Client: The target is the cyanophage baseplate Pam3 plug gp18 domain-containing protein from Barbavirus.

Target sequence: MAVYNIDVAGIDTAYETISVVLEAQSYEMTFQYNPRDESWYLYFGLPNLAPIFKTKITNGTDILRKYRAYEDVPKGSLFITDLQKVNGRMDRDGFSSGRFSLTYVDESSRLLIQEL

Starting minibinder: DDEDLADFRKAGFSREKLKRLFREWSPKFKQLNADGTESPAPREIQARILFRLITVLQGIPKSDSAKEAFVRLVLQ

Structure prediction before any mutation:
Amino acid sequence: MAVYNIDVAGIDTAYETISVVLEAQSYEMTFQYNPRDESWYLYFGLPNLAPIFKTKITNGTDILRKYRAYEDVPKGSLFITDLQKVNGRMDRDGFSSGRFSLTYVDESSRLLIQEL
Amino acid sequence: DDEDLADFRKAGFSREKLKRLFREWSPKFKQLNADGTESPAPREIQARILFRLITVLQGIPKSDSAKEAFVRLVLQ
Repeated sequence: MAVYNIDVAGIDTAYETISVVLEAQSYEMTFQYNPRDESWYLYFGLPNLAPIFKTKITNGTDILRKYRAYEDVPKGSLFITDLQKVNGRMDRDGFSSGRFSLTYVDESSRLLIQEL
Repeated sequence: DDEDLADFRKAGFSREKLKRLFREWSPKFKQLNADGTESPAPREIQARILFRLITVLQGIPKSDSAKEAFVRLVLQ
């Protein structure tokens, strides 16, 4: 049972892939900044396979909520949180500046927090 | 300050309960390093993330003033 803050300071370009182990399974997360709509997008999937889903990242929402029923999607919660402002914009340099936090809440922790 | 936490109180989260939740959850916060190792997350980061987790997962309205009041409360 844990809440993981995942190191995202290395996301300093408009296209970056990181690998992470969540609940004993490896995943790949690709972050892509689109300057046209000034937004970050996440491609989430298994290593070396096509992404399971792509979504626009919003500040402090549970990214996995809509995809939990899909095969191979972890059952916890995944958040990108602006540590400085509750409703801050998802700026191009937010990861590299340390302003954004990437957080994985494992399934048991999600269920406990939801039942508070 | 007390007004800044009103939406928590309306949802059943007294000041004492928030402090207790932070004490209970603080040891569960880990920094997942790029090399796959874990270390304890800094306490201010823990507080800011816990604020977000409670507000989003419980559907509590949030503001910058509520965040700062929460952080100040739990780090006392």

Consultant: All structures and effects on binding here are computed predictions, presumably reasonable guesses but not measurements.

Client: Give me a call on binder substitution F51I: keep, cut, or indifferent?

Consultant: Cut; predicted binding worsens. In helix 3, F51 only grazes target V86, and isoleucine makes no lasting contact. Neighboring binder R52 also loses its hydrogen bond to the V86 backbone, so the aromatic ring may help position the residues around it.

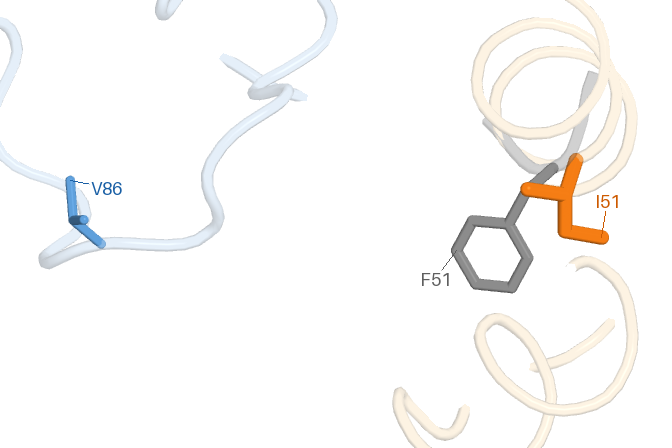
F51I beside target V86, with the old side chain gray, the new one orange and the target blue. The close-ups each come from a single predicted structure, whose polar contacts are dashed; the text counts only contacts that most of the models share.

Client: How does L53Y compare in affinity with the best design so far?

Consultant: It is predicted to fall far short. L53, in helix 3, nestles among target V3, F79, V105 and I113. Tyrosine loses V3, and binder L57 and Q58 let go of target Q114. A rigid ring with a polar tip probably fits this hydrophobic patch poorly.

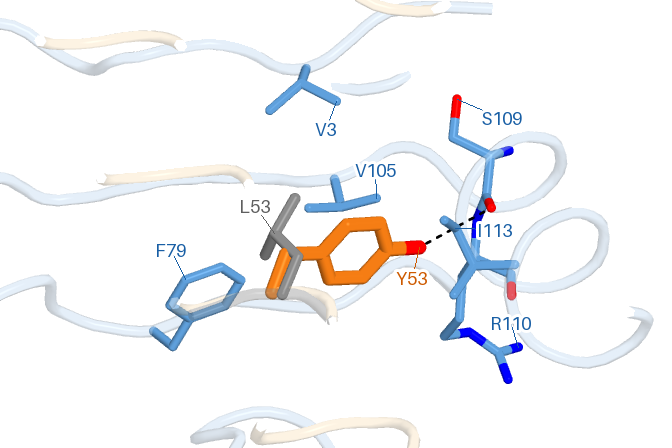
L53Y among target V3, F79, V105 and I113.

Client: How does K62A stack up on binding?

Consultant: Ahead in the predictions, so it is carried forward. The loop lysine rests against target V86, whereas alanine just brushes V86 and N87. Other contacts disappear too, so the contacts do not explain the gain.

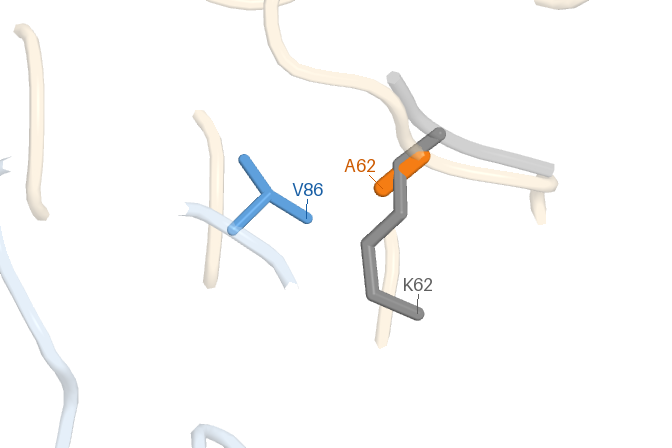
K62A next to target V86.

Client: Is V56I predicted to improve on the best design so far?

Consultant: No, it is roughly equal, and V56 stays. This helix 3 valine touches target F79. The larger isoleucine also reaches target G60, but binder R52 loses its own contact there, which may make it an even trade.

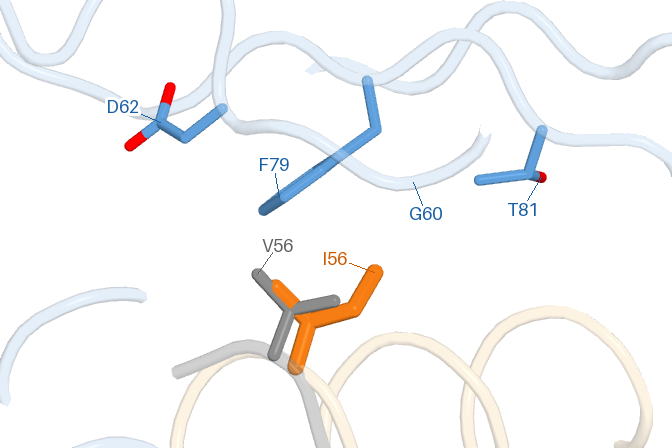
V56I with target G60, D62, F79 and T81.

Client: True or false: the L53M mutant would outperform the best design so far.

Consultant: True, it is predicted to bind better, and L53M joins K62A. Methionine meets the same target residues as leucine: V3, F79, V105 and I113. Nearby, binder I45 and F51 gain contact with target L83 and V86 respectively, while binder V56 and L57 leave F79. A flexible, nonpolar chain may let helix 3 settle better than leucine or tyrosine does.

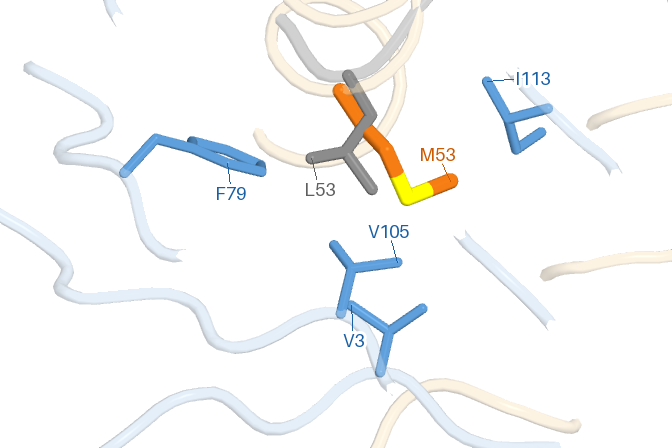
L53M among target V3, F79, V105 and I113.

Client: What would you expect from K67R?

Consultant: Expect roughly unchanged binding, so it is not adopted. In helix 4, lysine hydrogen-bonds to the backbone of target Q84. Arginine bonds to the target backbone at D82 and L83 instead, and both lie against V86. Either donor seems to suit the carbonyls along this stretch.

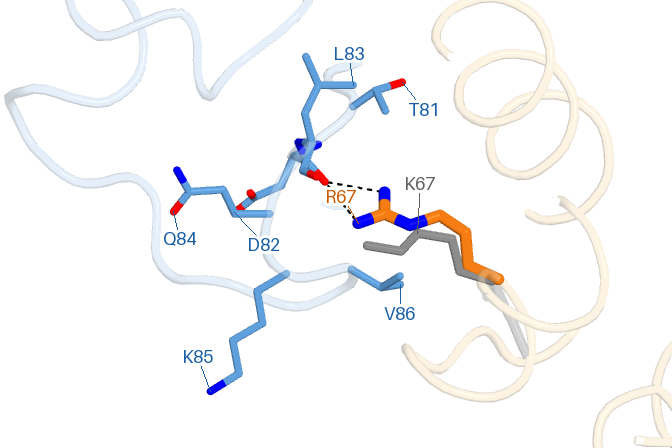
K67R alongside target T81 through V86.

Client: Keep, cut, or indifferent on F51W?

Consultant: Indifferent; predicted binding is flat, and F51 stays. Phenylalanine now leans on target V86, and tryptophan does likewise. Given the result with isoleucine, an aromatic ring seems useful here, with no reward for enlarging it.

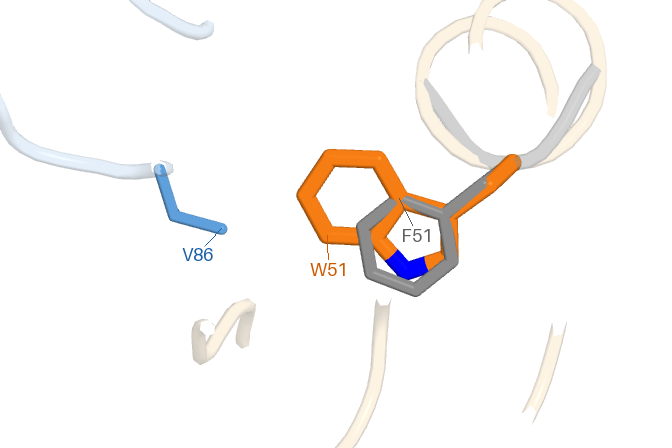
F51W beside target V86.

Client: How does R48M compare with the best design so far?

Consultant: It matches it closely in predicted affinity, so R48 remains. From helix 3, both side chains lie against target L83. That contact probably uses arginine's hydrocarbon stem, which methionine can mimic without the charge.

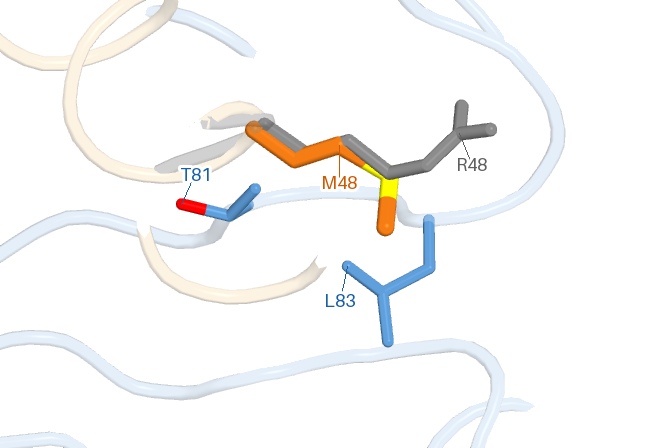
R48M near target T81 and L83.

Client: Where does K28W stand on binding?

Consultant: Roughly level in the predictions, so K28 stays. At the end of helix 2, either residue touches target M1 and forms a backbone hydrogen bond with target V3. That bond needs no particular side chain, which may explain the tolerance.

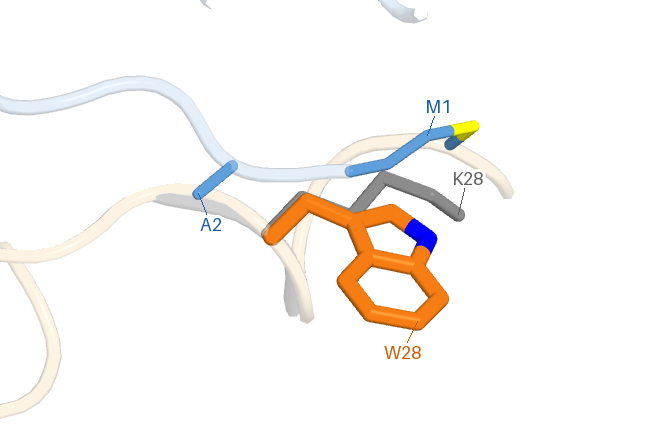
K28W with target M1 and A2.

Client: Is A34N a predicted improvement?

Consultant: No, about equal, and it is left out. The loop alanine scarcely reaches target D7, while asparagine contacts it and adds a hydrogen bond. Polar groups must give up water to pair with each other, so the net gain may be negligible.

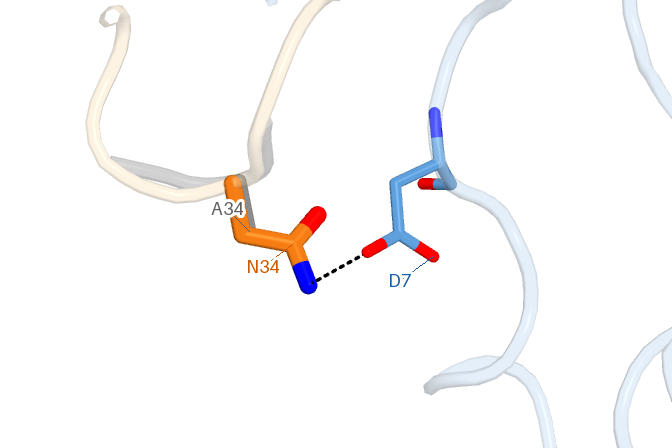
A34N next to target D7.

Client: True or false: L32F would beat the best design so far.

Consultant: False, it is predicted to underperform, so L32 stays. In strand 1, both residues touch target Y4 and I6 and pair backbone to backbone with target N5 and D7. These unchanged contacts do not explain the drop, though the ring may fit less comfortably.

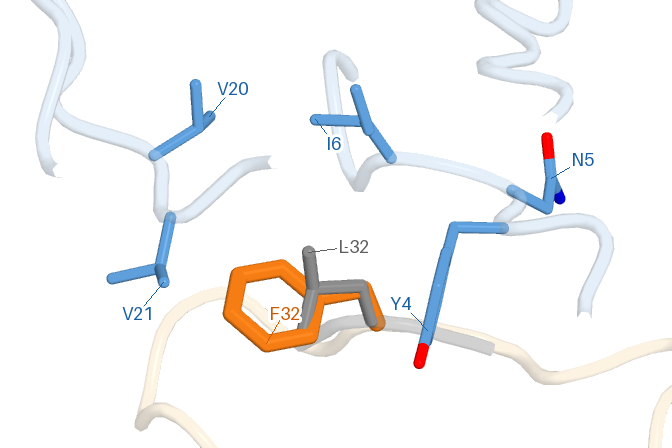
L32F with target Y4, N5, I6, V20 and V21.

Client: What would you expect if Q31Y + R52K + K67F were applied?

Consultant: Expect much weaker binding; none is kept. In strand 1, Q31 hydrogen-bonds to the side chain and backbone of target N5, whereas tyrosine bonds to target D7. In helix 3, R52K retains the bond to target N59 but loses that to the backbone of target V86. K67F lies against target K85 and V86 but cannot donate lysine's bond to Q84. Losing these bonds to the target backbone plausibly hurts, although no single substitution can be blamed.

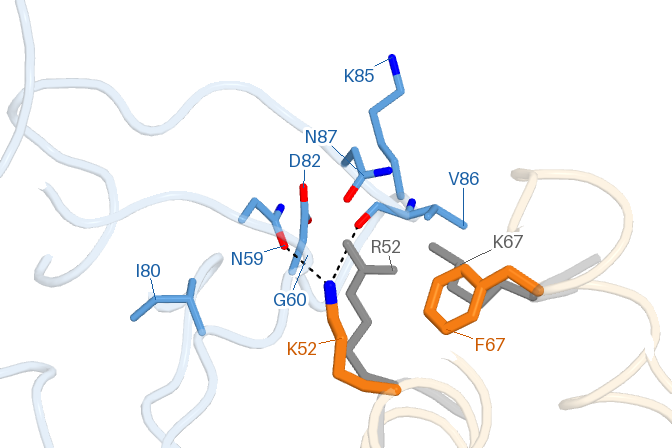
R52K + K67F with target N59, G60, I80, D82, K85, V86 and N87.

Client: Your call on Q58I: keep, cut, or indifferent?

Consultant: Indifferent; modelled binding is flat, and Q58 remains. At the end of helix 3, glutamine hydrogen-bonds to the backbone of target I113 and Q114. Isoleucine offers nonpolar contact with I113 instead, while the backbone of binder L57 picks up a bond to Q114, perhaps compensating.

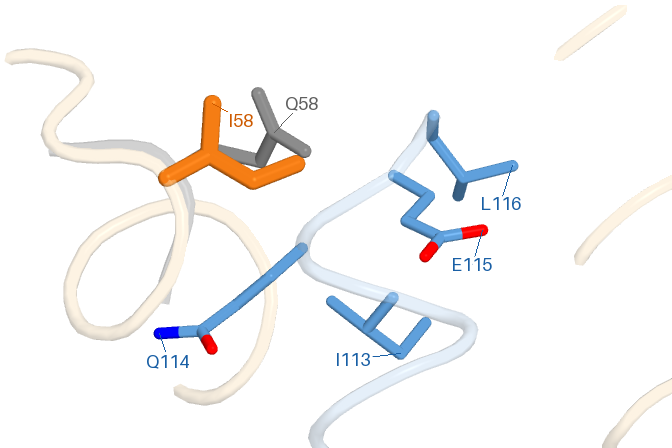
Q58I beside target I113 through L116.

Client: How does K30I + A41V + K67R compare with the best design so far?

Consultant: It outperforms it in predicted affinity, and all three are carried forward. In strand 1, I30 preserves lysine's backbone pairing with target V3 and N5 and its contact with Y4, but drops target A2. Loop residue V41 skims target N5, where alanine had no stable contact. R67 again trades target Q84 for the backbone of D82 and L83.

Since K67R alone is level, the gain presumably involves the other substitutions or the combination. Isoleucine's beta-branched shape favors strands, but its contribution is not isolated.

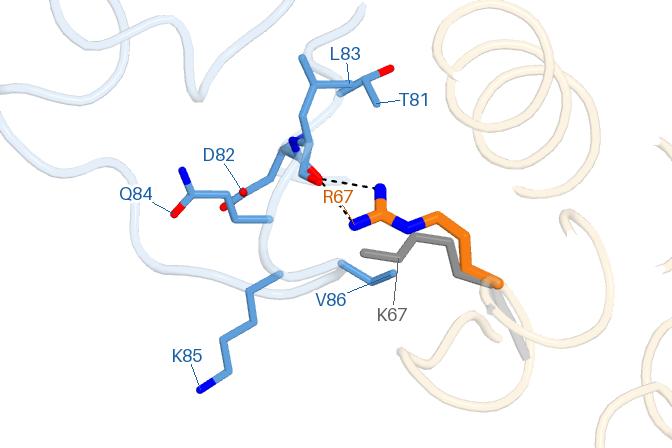
K67R with target T81 through V86.

Client: How does A34H stack up?

Consultant: Roughly level on predicted binding, so A34 stays. Histidine, like alanine, only grazes target D7. Together with the asparagine mutant, this suggests the loop position has little influence.

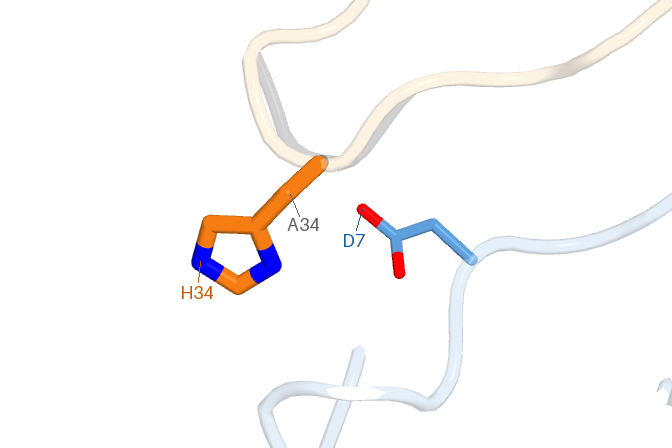
A34H near target D7.

Client: Is K28Y predicted to be a step forward?

Consultant: No, roughly equal, and lysine is retained. Tyrosine keeps the contact with target M1 and the backbone bond to target V3, as tryptophan does. Again, the main chain appears to matter most.

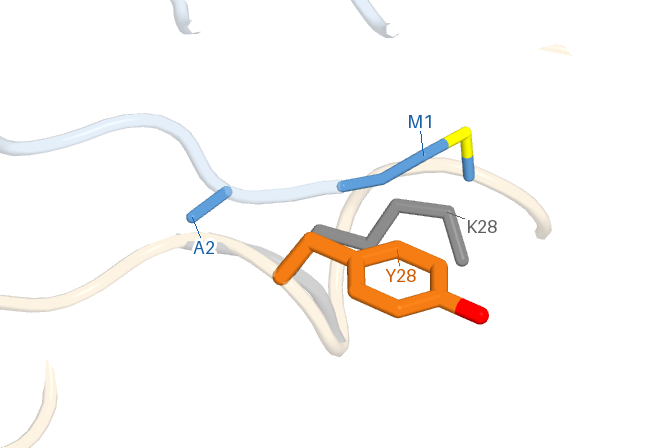
K28Y with target M1 and A2.

Client: True or false: L21M + I45M + F51W would outperform the best design so far.

Consultant: False, the two are predicted to tie, so the set is left out. In helix 2, M21 meets target L116 as leucine does. In helix 3, M45 firms up a faint contact with target L83, and W51 stays against target V86. Binder R52 and A62 lose hydrogen bonds to target N59 and N87 respectively, so gains and losses may cancel.

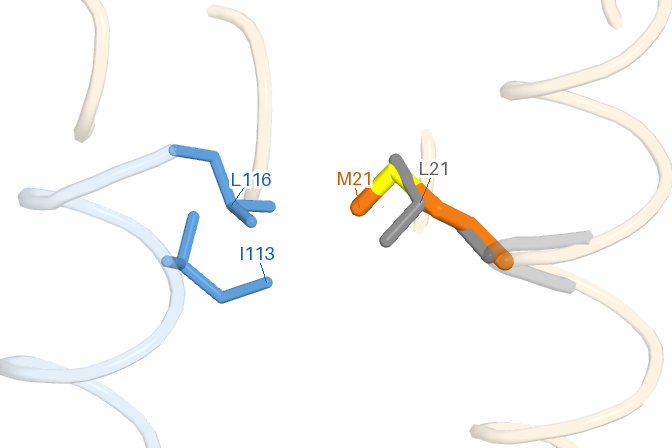
L21M beside target I113 and L116.

Client: What would you expect from F29V?

Consultant: Expect about the same binding, so F29 stays. Both strand 1 residues touch target V3. Some contacts lapse elsewhere, including that of binder M53 with V3, yet the smaller, strand-friendly valine seems sufficient.

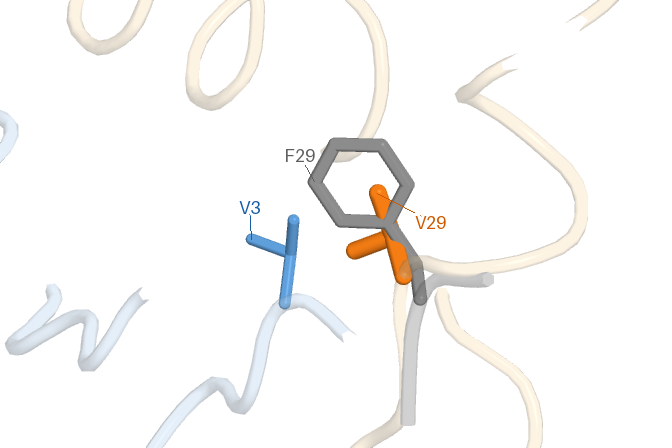
F29V next to target V3.

Client: Which design ranks best overall?

Consultant: The mutant carrying K30I + A41V + L53M + K62A + K67R. It is predicted to bind far better than the start, and its interface is modelled with confidence.

Final sequence: DDEDLADFRKAGFSREKLKRLFREWSPKFIQLNADGTESPVPREIQARILFRMITVLQGIPASDSAREAFVRLVLQ

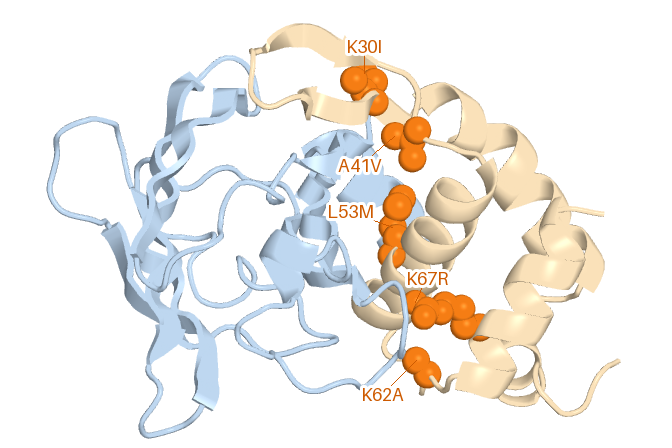
The whole final complex, with the target pale blue, the binder pale orange and side chains that differ from the start as orange spheres.

Client: What does this target want from a binder?

Consultant: The predictions favor backbone pairing between binder residues 28 to 32 and target V3, N5 and D7, with I30 against target Y4, Q31 bonding to N5, and leucine rather than phenylalanine at 32.

They also favor nonpolar cover for target V3, F79, V105 and I113. At binder position 53, flexible methionine ranks above leucine, with tyrosine far behind. Binder W25, I49 and L57 extend that cover, while F13 and L21 meet target L116.

Around target D82 to N87, the favored binder has hydrogen-bond donors reaching the backbone: arginine at 52, and lysine or arginine at 67. It also has an aromatic ring at 51 and alanine rather than lysine at 62.

Binder positions 28, 29, 34, 48, 56 and 58 tolerate the substitutions tried, with no predicted gain. The predictions argue against aromatic rings at 32 or 53, isoleucine at 51, and replacing Q31, R52 and K67 together in a way that sacrifices their bonds to the target backbone.